# Fitting a nanobody to an HxlR-family regulator

Let's begin with a tryptophan. It sits on a helix of our target, an HxlR-family transcriptional regulator from the PVC group of bacteria, with an isoleucine and several charged residues nearby. Our binder is a nanobody, numbered sequentially along its chain. The structures are all models, so every effect on binding is a prediction rather than a measurement.

The target: MTNQIAAAKSKCPLTDLVDIIGGRWKVLALWRLIDGCKRFTELRRAMPGVTQKMLTQQLRQLEEDGLVTRKIYPQVPPKVEYRLTKTGEELCTLLVTLADWATLHMPALEAGKVTKKRMTETQEVIV

The starting nanobody: QVQLVESGGGLVQPGGSLRLSCAASGFTFNLFTMNWYRQVPGQGLEWVTSISTDGTTTYADSVKGRFTVSRDNPKSTVSLQMNSLKPEDTGVYYCMANFRPLPDRQHWGQGTQVTVSS

Structure prediction before any mutation:
Amino acid sequence: MTNQIAAAKSKCPLTDLVDIIGGRWKVLALWRLIDGCKRFTELRRAMPGVTQKMLTQQLRQLEEDGLVTRKIYPQVPPKVEYRLTKTGEELCTLLVTLADWATLHMPALEAGKVTKKRMTETQEVIV
Amino acid sequence: QVQLVESGGGLVQPGGSLRLSCAASGFTFNLFTMNWYRQVPGQGLEWVTSISTDGTTTYADSVKGRFTVSRDNPKSTVSLQMNSLKPEDTGVYYCMANFRPLPDRQHWGQGTQVTVSS
């Protein structure tokens, strides 16, 4: 209750977004869906270290937030595929921009933590 | 399901122009960096140009100023305008899509032949 009231008074949509996508599993799940619909087992296989319980929870939360949806095929046994929603695709575009920024700047940020007398050679990073 | 299909290759005289196109389907096109590579006879696979999700372009030195890459996200296509072609530009041109945060997500087309010869 109190946190929601404080957020409304100084509301910043970015802090709400960070709460929604926080943790490595949600972003990784979104990224594993950028090249098509995936079954649960396909996603789990592409996300080493994730448990079935974790992935189930992450996908449910992403679905509740409108970033992922399920496509259910009526067969025996039922086939279930996950896909990005339009909103999920738009978010991924922004996340890729942030990932590019991080790739470009993280070496310099880490160099600044070590010492000022050590200069990192300027290199163009292509990924 | 994922498909990249190149087209527009052919035979052209030195100094001529060609426009290659790559039609993409089966993935969220606007999230991928699009690339052109070429296989030149007697050489390995050579990177030619890339166009990022935000439209930023980069070019190999050998083609800079002569080639222009562009993308049309609504149509899920990437194009390569090749001007002032030289015999050394002869090769098979491949379209490649990659997702930068996940380096293992690469998709390749089958290629289109470009021949520059008198």
């Amino acid at each position: 209750m109190t946190n929601q009231i404080a957020a409304a008074k100084s509301k910043c949509p970015l802090t709400d977004l960070v709460d929604i996508i926080g943790g490595r599993w949600k972003v990784l799940a979104l990224w594993r869906l950028i090249d098509g619909c995936k079954r649960f087992t396909e996603l789990r296989r592409a996300m080493p270290g994730v448990t079935q319980k974790m992935l189930t929870q992450q996908l449910r939360q992403l679905e509740e937030d409108g970033l992922v949806t399920r496509k259910i095929y009526p067969q025996v046994p039922p086939k279930v595929e996950y896909r990005l929603t339009k909103t999920g695709e738009e978010l991924c575009t922004l996340l890729v921009t942030l990932a590019d920024w991080a790739t470009l700047h993280m070496p310099a940020l880490e160099a600044g933590k070590v010492t000022k007398k050590r200069m990192t050679e300027t290199q163009e990073v292509i990924v | 399901q994922v498909q990249l299909v190149e087209s527009g290759g052919g035979l052209v005289q030195p100094g001529g122009s060609l426009r290659l196109s790559c039609a993409a389907s089966g993935f969220t096109f606007n999230l991928f960096t699009m690339n052109w590579y070429r296989q030149v006879p007697g050489q390995g696979l050579e990177w030619v140009t890339s166009i990022s999700t935000d439209g930023t372009t980069t070019y190999a030195d050998s083609v800079k100023g002569r080639f222009t890459v562009s993308r049309d996200n609504p149509k899920s296509t990437v194009s390569l305008q090749m001007n002032s072609l030289k015999p050394e530009d002869t090769g098979v041109y491949y379209c490649m899509a990659n997702f930068r945060p996940l380096p293992d997500r690469q998709h390749w087309g089958q290629g289109t032949q470009v021949t520059v010869s008198s």

The binder approaches through its CDR1 and CDR3 loops, meeting target W31, R32 and I34 on that helix, D35 in the following loop, and a helical stretch from E89 to D100. We compare each variant with the parent sequence, meaning the best design so far.

## 1. L102I

Once L102I is in the sequence, predicted affinity is lower. Binder L102, in CDR3, rests against target W31 and R32. Isoleucine is just as hydrophobic but branches nearer the backbone, which may spoil the fit. The variant has no dependable pose in which to check that.

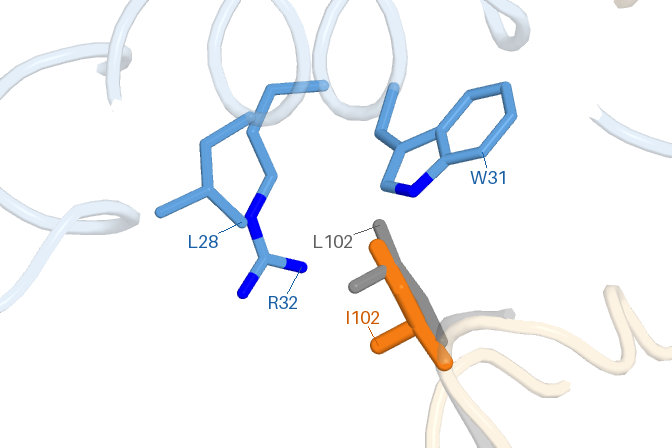
L102I beside target L28, W31 and R32, with the old side chain gray, the new one orange and target residues blue. Only one of the repeated predictions is pictured each time, with dashes for its possible hydrogen bonds; the text counts only contacts that most of the models share.

## 2. G26N and L102I

The variant with G26N and L102I is predicted to bind less tightly than the parent sequence. Binder G26, in CDR1, only grazes target D35 and G36, and the new complex is too uncertain to interpret. L102I is already unfavorable alone, so we learn little about the asparagine.

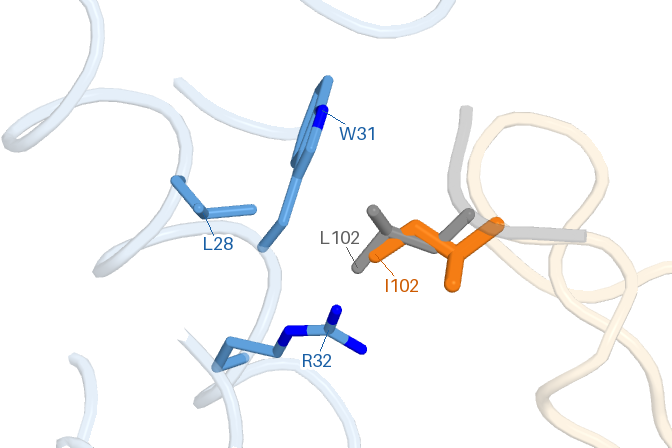
L102I with target L28, W31 and R32.

## 3. F99I and L102I

With F99I and L102I, the modeled interaction is disfavored. Binder F99, in CDR3, lies across target W31, I34 and V96, so both substitutions alter residues touching the tryptophan. No reliable placement emerges, and we cannot apportion the loss.

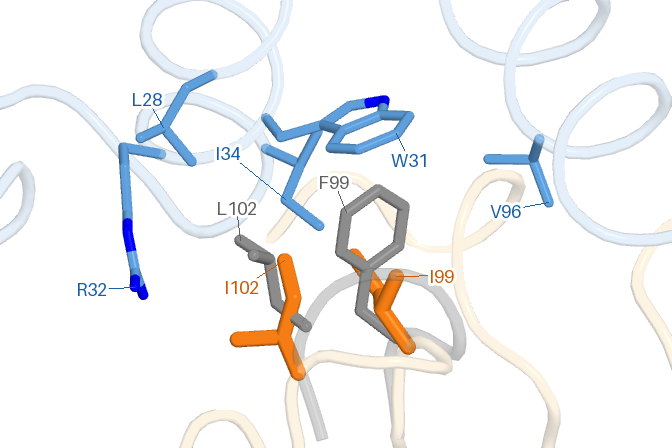
F99I and L102I laid onto the parent's pose, with target L28, W31, R32, I34 and V96.

## 4. F99V

If we make F99V, binding is expected to be compromised. Valine is presumably too small to span target W31, I34 and V96 as the phenyl ring does, although the model cannot settle where this variant sits.

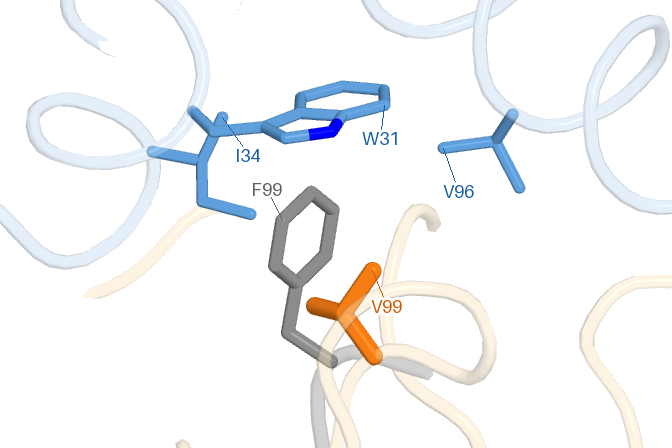
F99V among target W31, I34 and V96.

## 5. T28L

For T28L, the prediction is greatly improved binding. This CDR1 position keeps its backbone-to-backbone hydrogen bond with target I34 and still leans on I34 and E89. Threonine's additional hydrogen bond to the I34 backbone disappears. Leucine's larger nonpolar surface plausibly more than compensates, fitting against I34 and the carbon stem of E89. T28L enters the parent sequence.

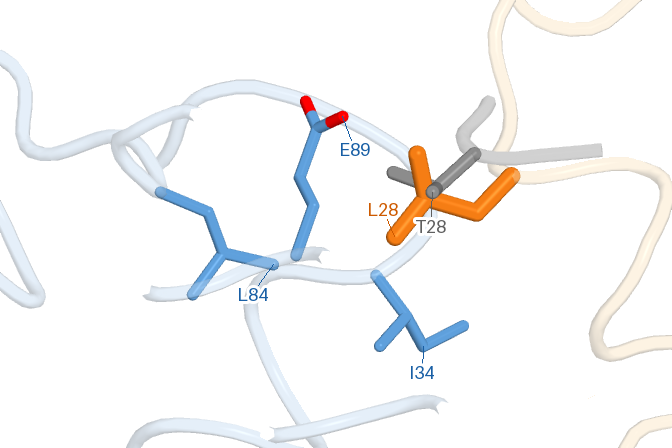
T28L near target I34, L84 and E89.

## 6. F32Y and R100L

Once F32Y and R100L are in, expected affinity is much lower. In the parent, binder F32 touches target I34, and binder R100 forms a salt bridge with target D100. Tyrosine brings a hydroxyl to a nonpolar contact, while leucine cannot pair with an acid. Either could matter, and the pose is unresolved.

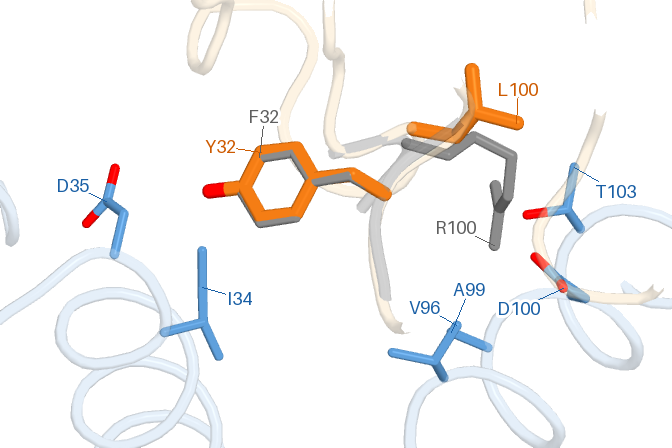
F32Y and R100L laid onto the parent's pose, with target residues including I34, D35 and D100.

## 7. F32L

Taken alone, F32L is predicted to make binding far weaker. Leucine preserves the hydrophobic character, yet the binder finds no convincing position. The phenyl ring's shape may matter for meeting target I34, or for supporting CDR1 itself.

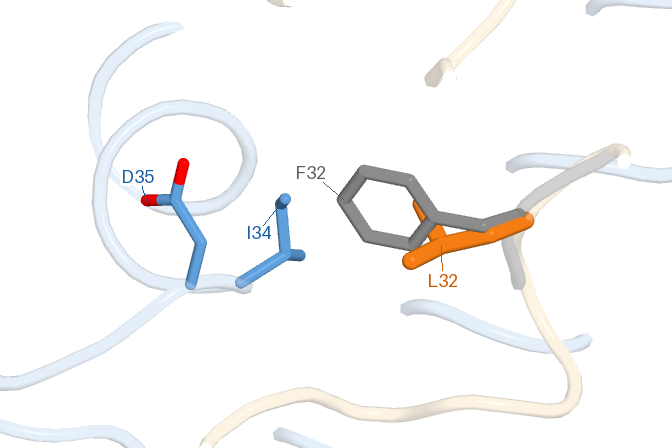
F32L laid onto the parent's pose, beside target I34 and D35.

## 8. F99L

Under F99L, the predicted interaction is strongly disfavored. Leucine is longer than valine, but it too yields no trustworthy pose. The patch formed by target W31, I34 and V96 seems to need a broad, flat partner.

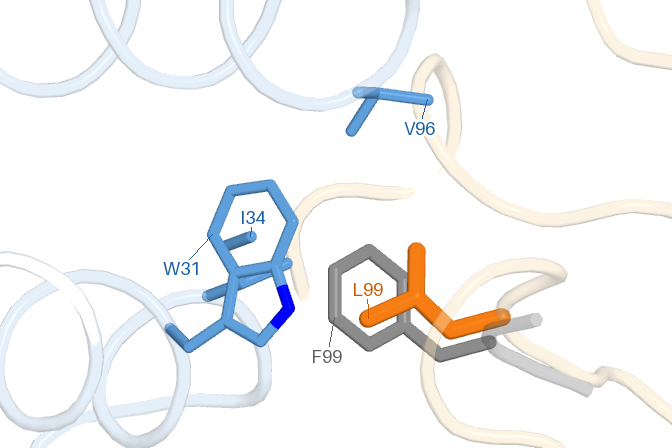
F99L with target W31, I34 and V96.

## 9. F99R

If we make F99R, binding is expected to be badly compromised. Arginine has reach, but it would put a charge on that same nonpolar patch. The placement is again uncertain, so that explanation is only an inference.

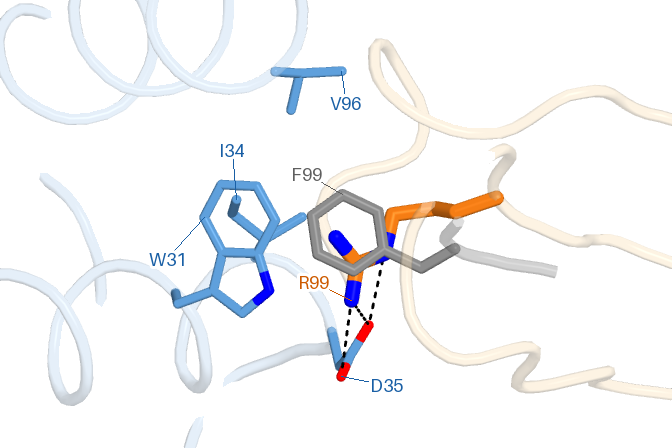
F99R near target W31, I34, D35 and V96.

## 10. L28Y

For binder L28Y, the model predicts impaired binding. Tyrosine retains the backbone hydrogen bond to target I34, still touches I34 and E89, and also reaches L84. Binder L31 and R105 pick up contacts with target I34 and D35, respectively. These gains do not explain the loss; perhaps the rigid ring simply fits less comfortably than leucine.

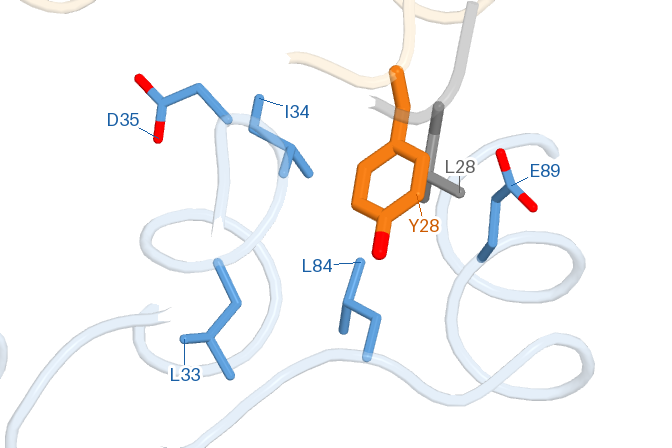
L28Y with target residues including I34, L84 and E89.

## 11. R105I

Once R105I is in the sequence, predicted affinity is higher. Binder R105, in CDR3, makes a salt bridge with target D35, but it also sits near the positive charges of target R32 and K38. Isoleucine gives up the bridge and settles against target I34. Relief from repulsion, plus this nonpolar contact, apparently outweighs the lost pairing. We carry R105I forward.

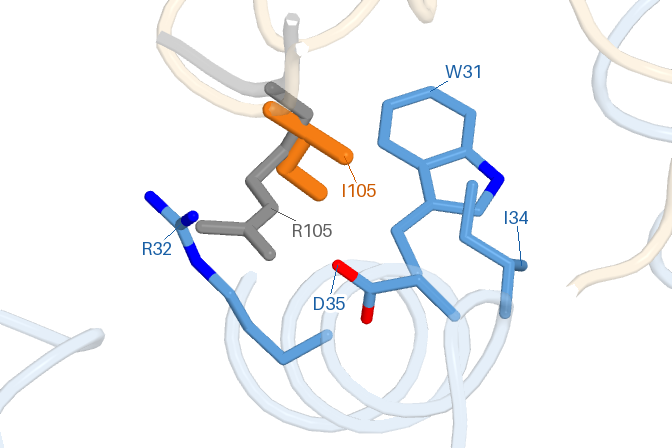
R105I beside target W31, R32, I34 and D35.

## 12. L31I and P101Y

Taken together, L31I and P101Y are predicted to give tighter binding than the parent sequence. Binder position 31 trades target C92 for I34 and V96 while keeping T93, and neighboring N30 gains a hydrogen bond to T93.

In CDR3, tyrosine keeps proline's contacts with target W31 and A99. It adds hydrogen bonds to the backbone of A99 and D100, and to the D100 side chain. A ring with a polar tip suits such a mixed surface, but neither substitution is tested alone, so we cannot divide the credit. Both stay.

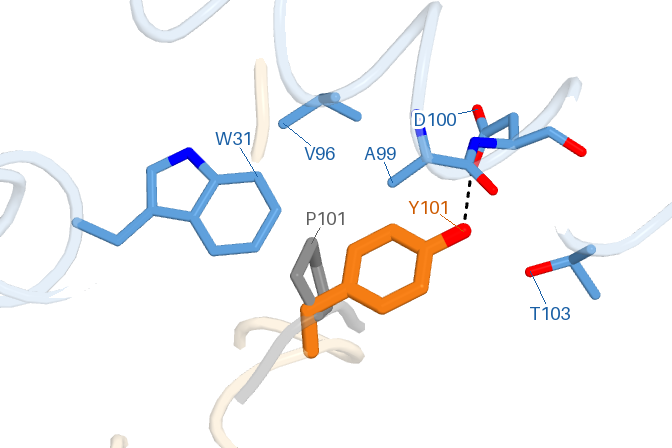
P101Y with target W31, V96, A99, D100 and T103.

## 13. Y101R and L102V

With Y101R and L102V, the computed interaction is strongly disfavored. Arginine forms a salt bridge with target D100 but gives up tyrosine's hydrogen bonds and its hold on W31 and A99. Valine merely brushes W31, where leucine reaches target L28, W31 and R32.

Binder P103 now meets W31 and R32, but binder F99 loses W31, D104 loses its salt bridge to R32, and H107 stops leaning on D35. The pair seems to unsettle much of CDR3.

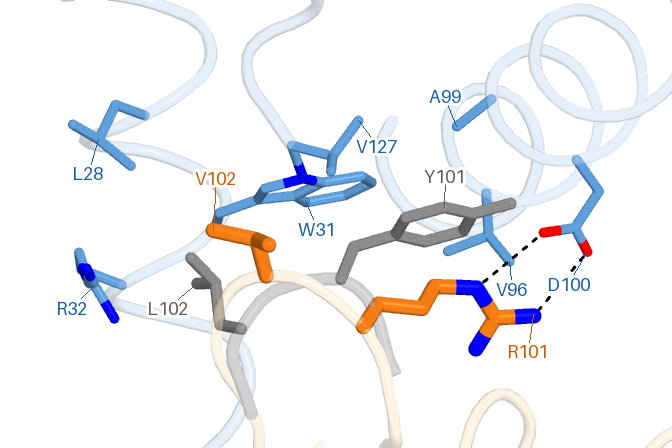
Y101R and L102V with target residues including L28, W31, R32 and D100.

## 14. R100K and L102Y

If we make R100K and L102Y, modeled binding is compromised. Lysine preserves the salt bridge to target D100. Tyrosine touches target L28 and W31 but loses R32. Meanwhile, binder Y101 leaves W31, and I105 shifts from I34 to R32. The bulkier ring may displace its neighbors, though lysine could contribute too.

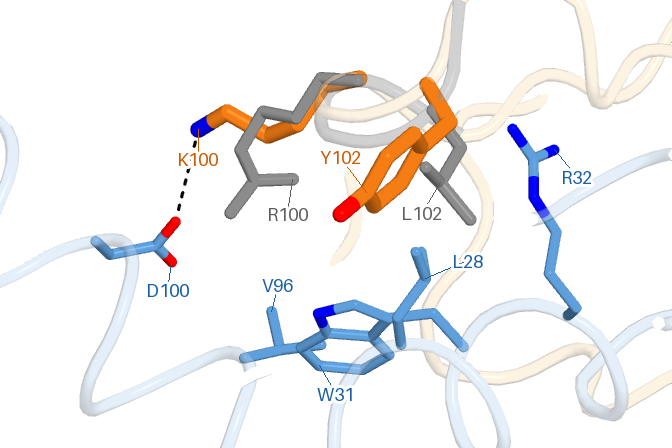
R100K and L102Y with target L28, W31, R32, V96 and D100.

## 15. F32G and I105V

For F32G and I105V, the prediction is severely impaired binding. Glycine makes no lasting target contact, and valine keeps D35 but not I34, so both positions release that target isoleucine. Binder L102 gains I34 and F99 gains D35, but F99 loses W31, V2 loses D35, and the hydrogen bond from N30 to target T93 breaks. Given F32L, the missing ring is a likely contributor, though it is not isolated here.

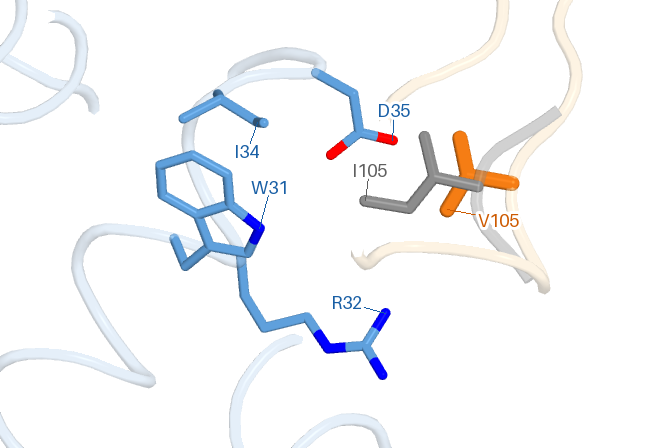
I105V near target W31, R32, I34 and D35.

## What this target wants from a binder

The best design is variant 12, carrying T28L, L31I, P101Y and R105I. It is predicted to bind far better than the starting nanobody, with a confidently modeled interface.

Its sequence: QVQLVESGGGLVQPGGSLRLSCAASGFLFNIFTMNWYRQVPGQGLEWVTSISTDGTTTYADSVKGRFTVSRDNPKSTVSLQMNSLKPEDTGVYYCMANFRYLPDIQHWGQGTQVTVSS

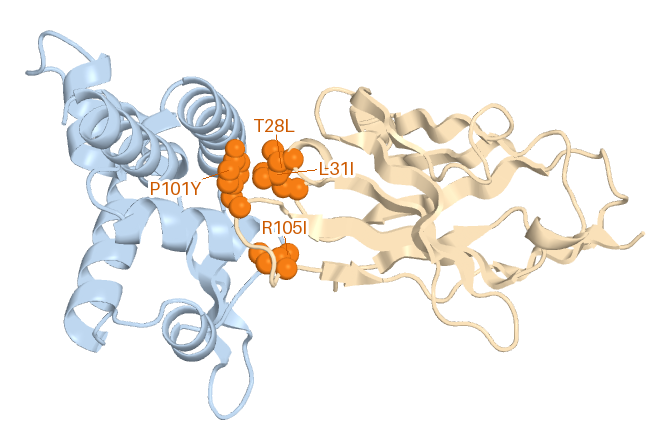
The final complex, with the target pale blue, the binder pale orange and side chains that differ from the start as orange spheres.

The predictions favor surrounding target I34 with nonpolar side chains: leucine at binder position 28, isoleucine at 105, and phenylalanine at 32 and 99. Around target W31, they favor that same F99 along with leucine at 102. Isoleucine at 31 and tyrosine at 101 are favored as a pair, reaching the helix that carries target T93, V96, A99 and D100.

Polar contacts complete the modeled interface. Binder R100 pairs with target D100 and binder D104 with target R32, while binder N30 and H107 hydrogen-bond to target T93 and D35, respectively. None of these is tested alone.

The predictions argue against replacing either phenylalanine with an aliphatic residue, putting arginine at 99, using isoleucine at 102, or enlarging 28 to tyrosine. They also discourage a positive charge at 105, near target R32 and K38, even when it offers a salt bridge.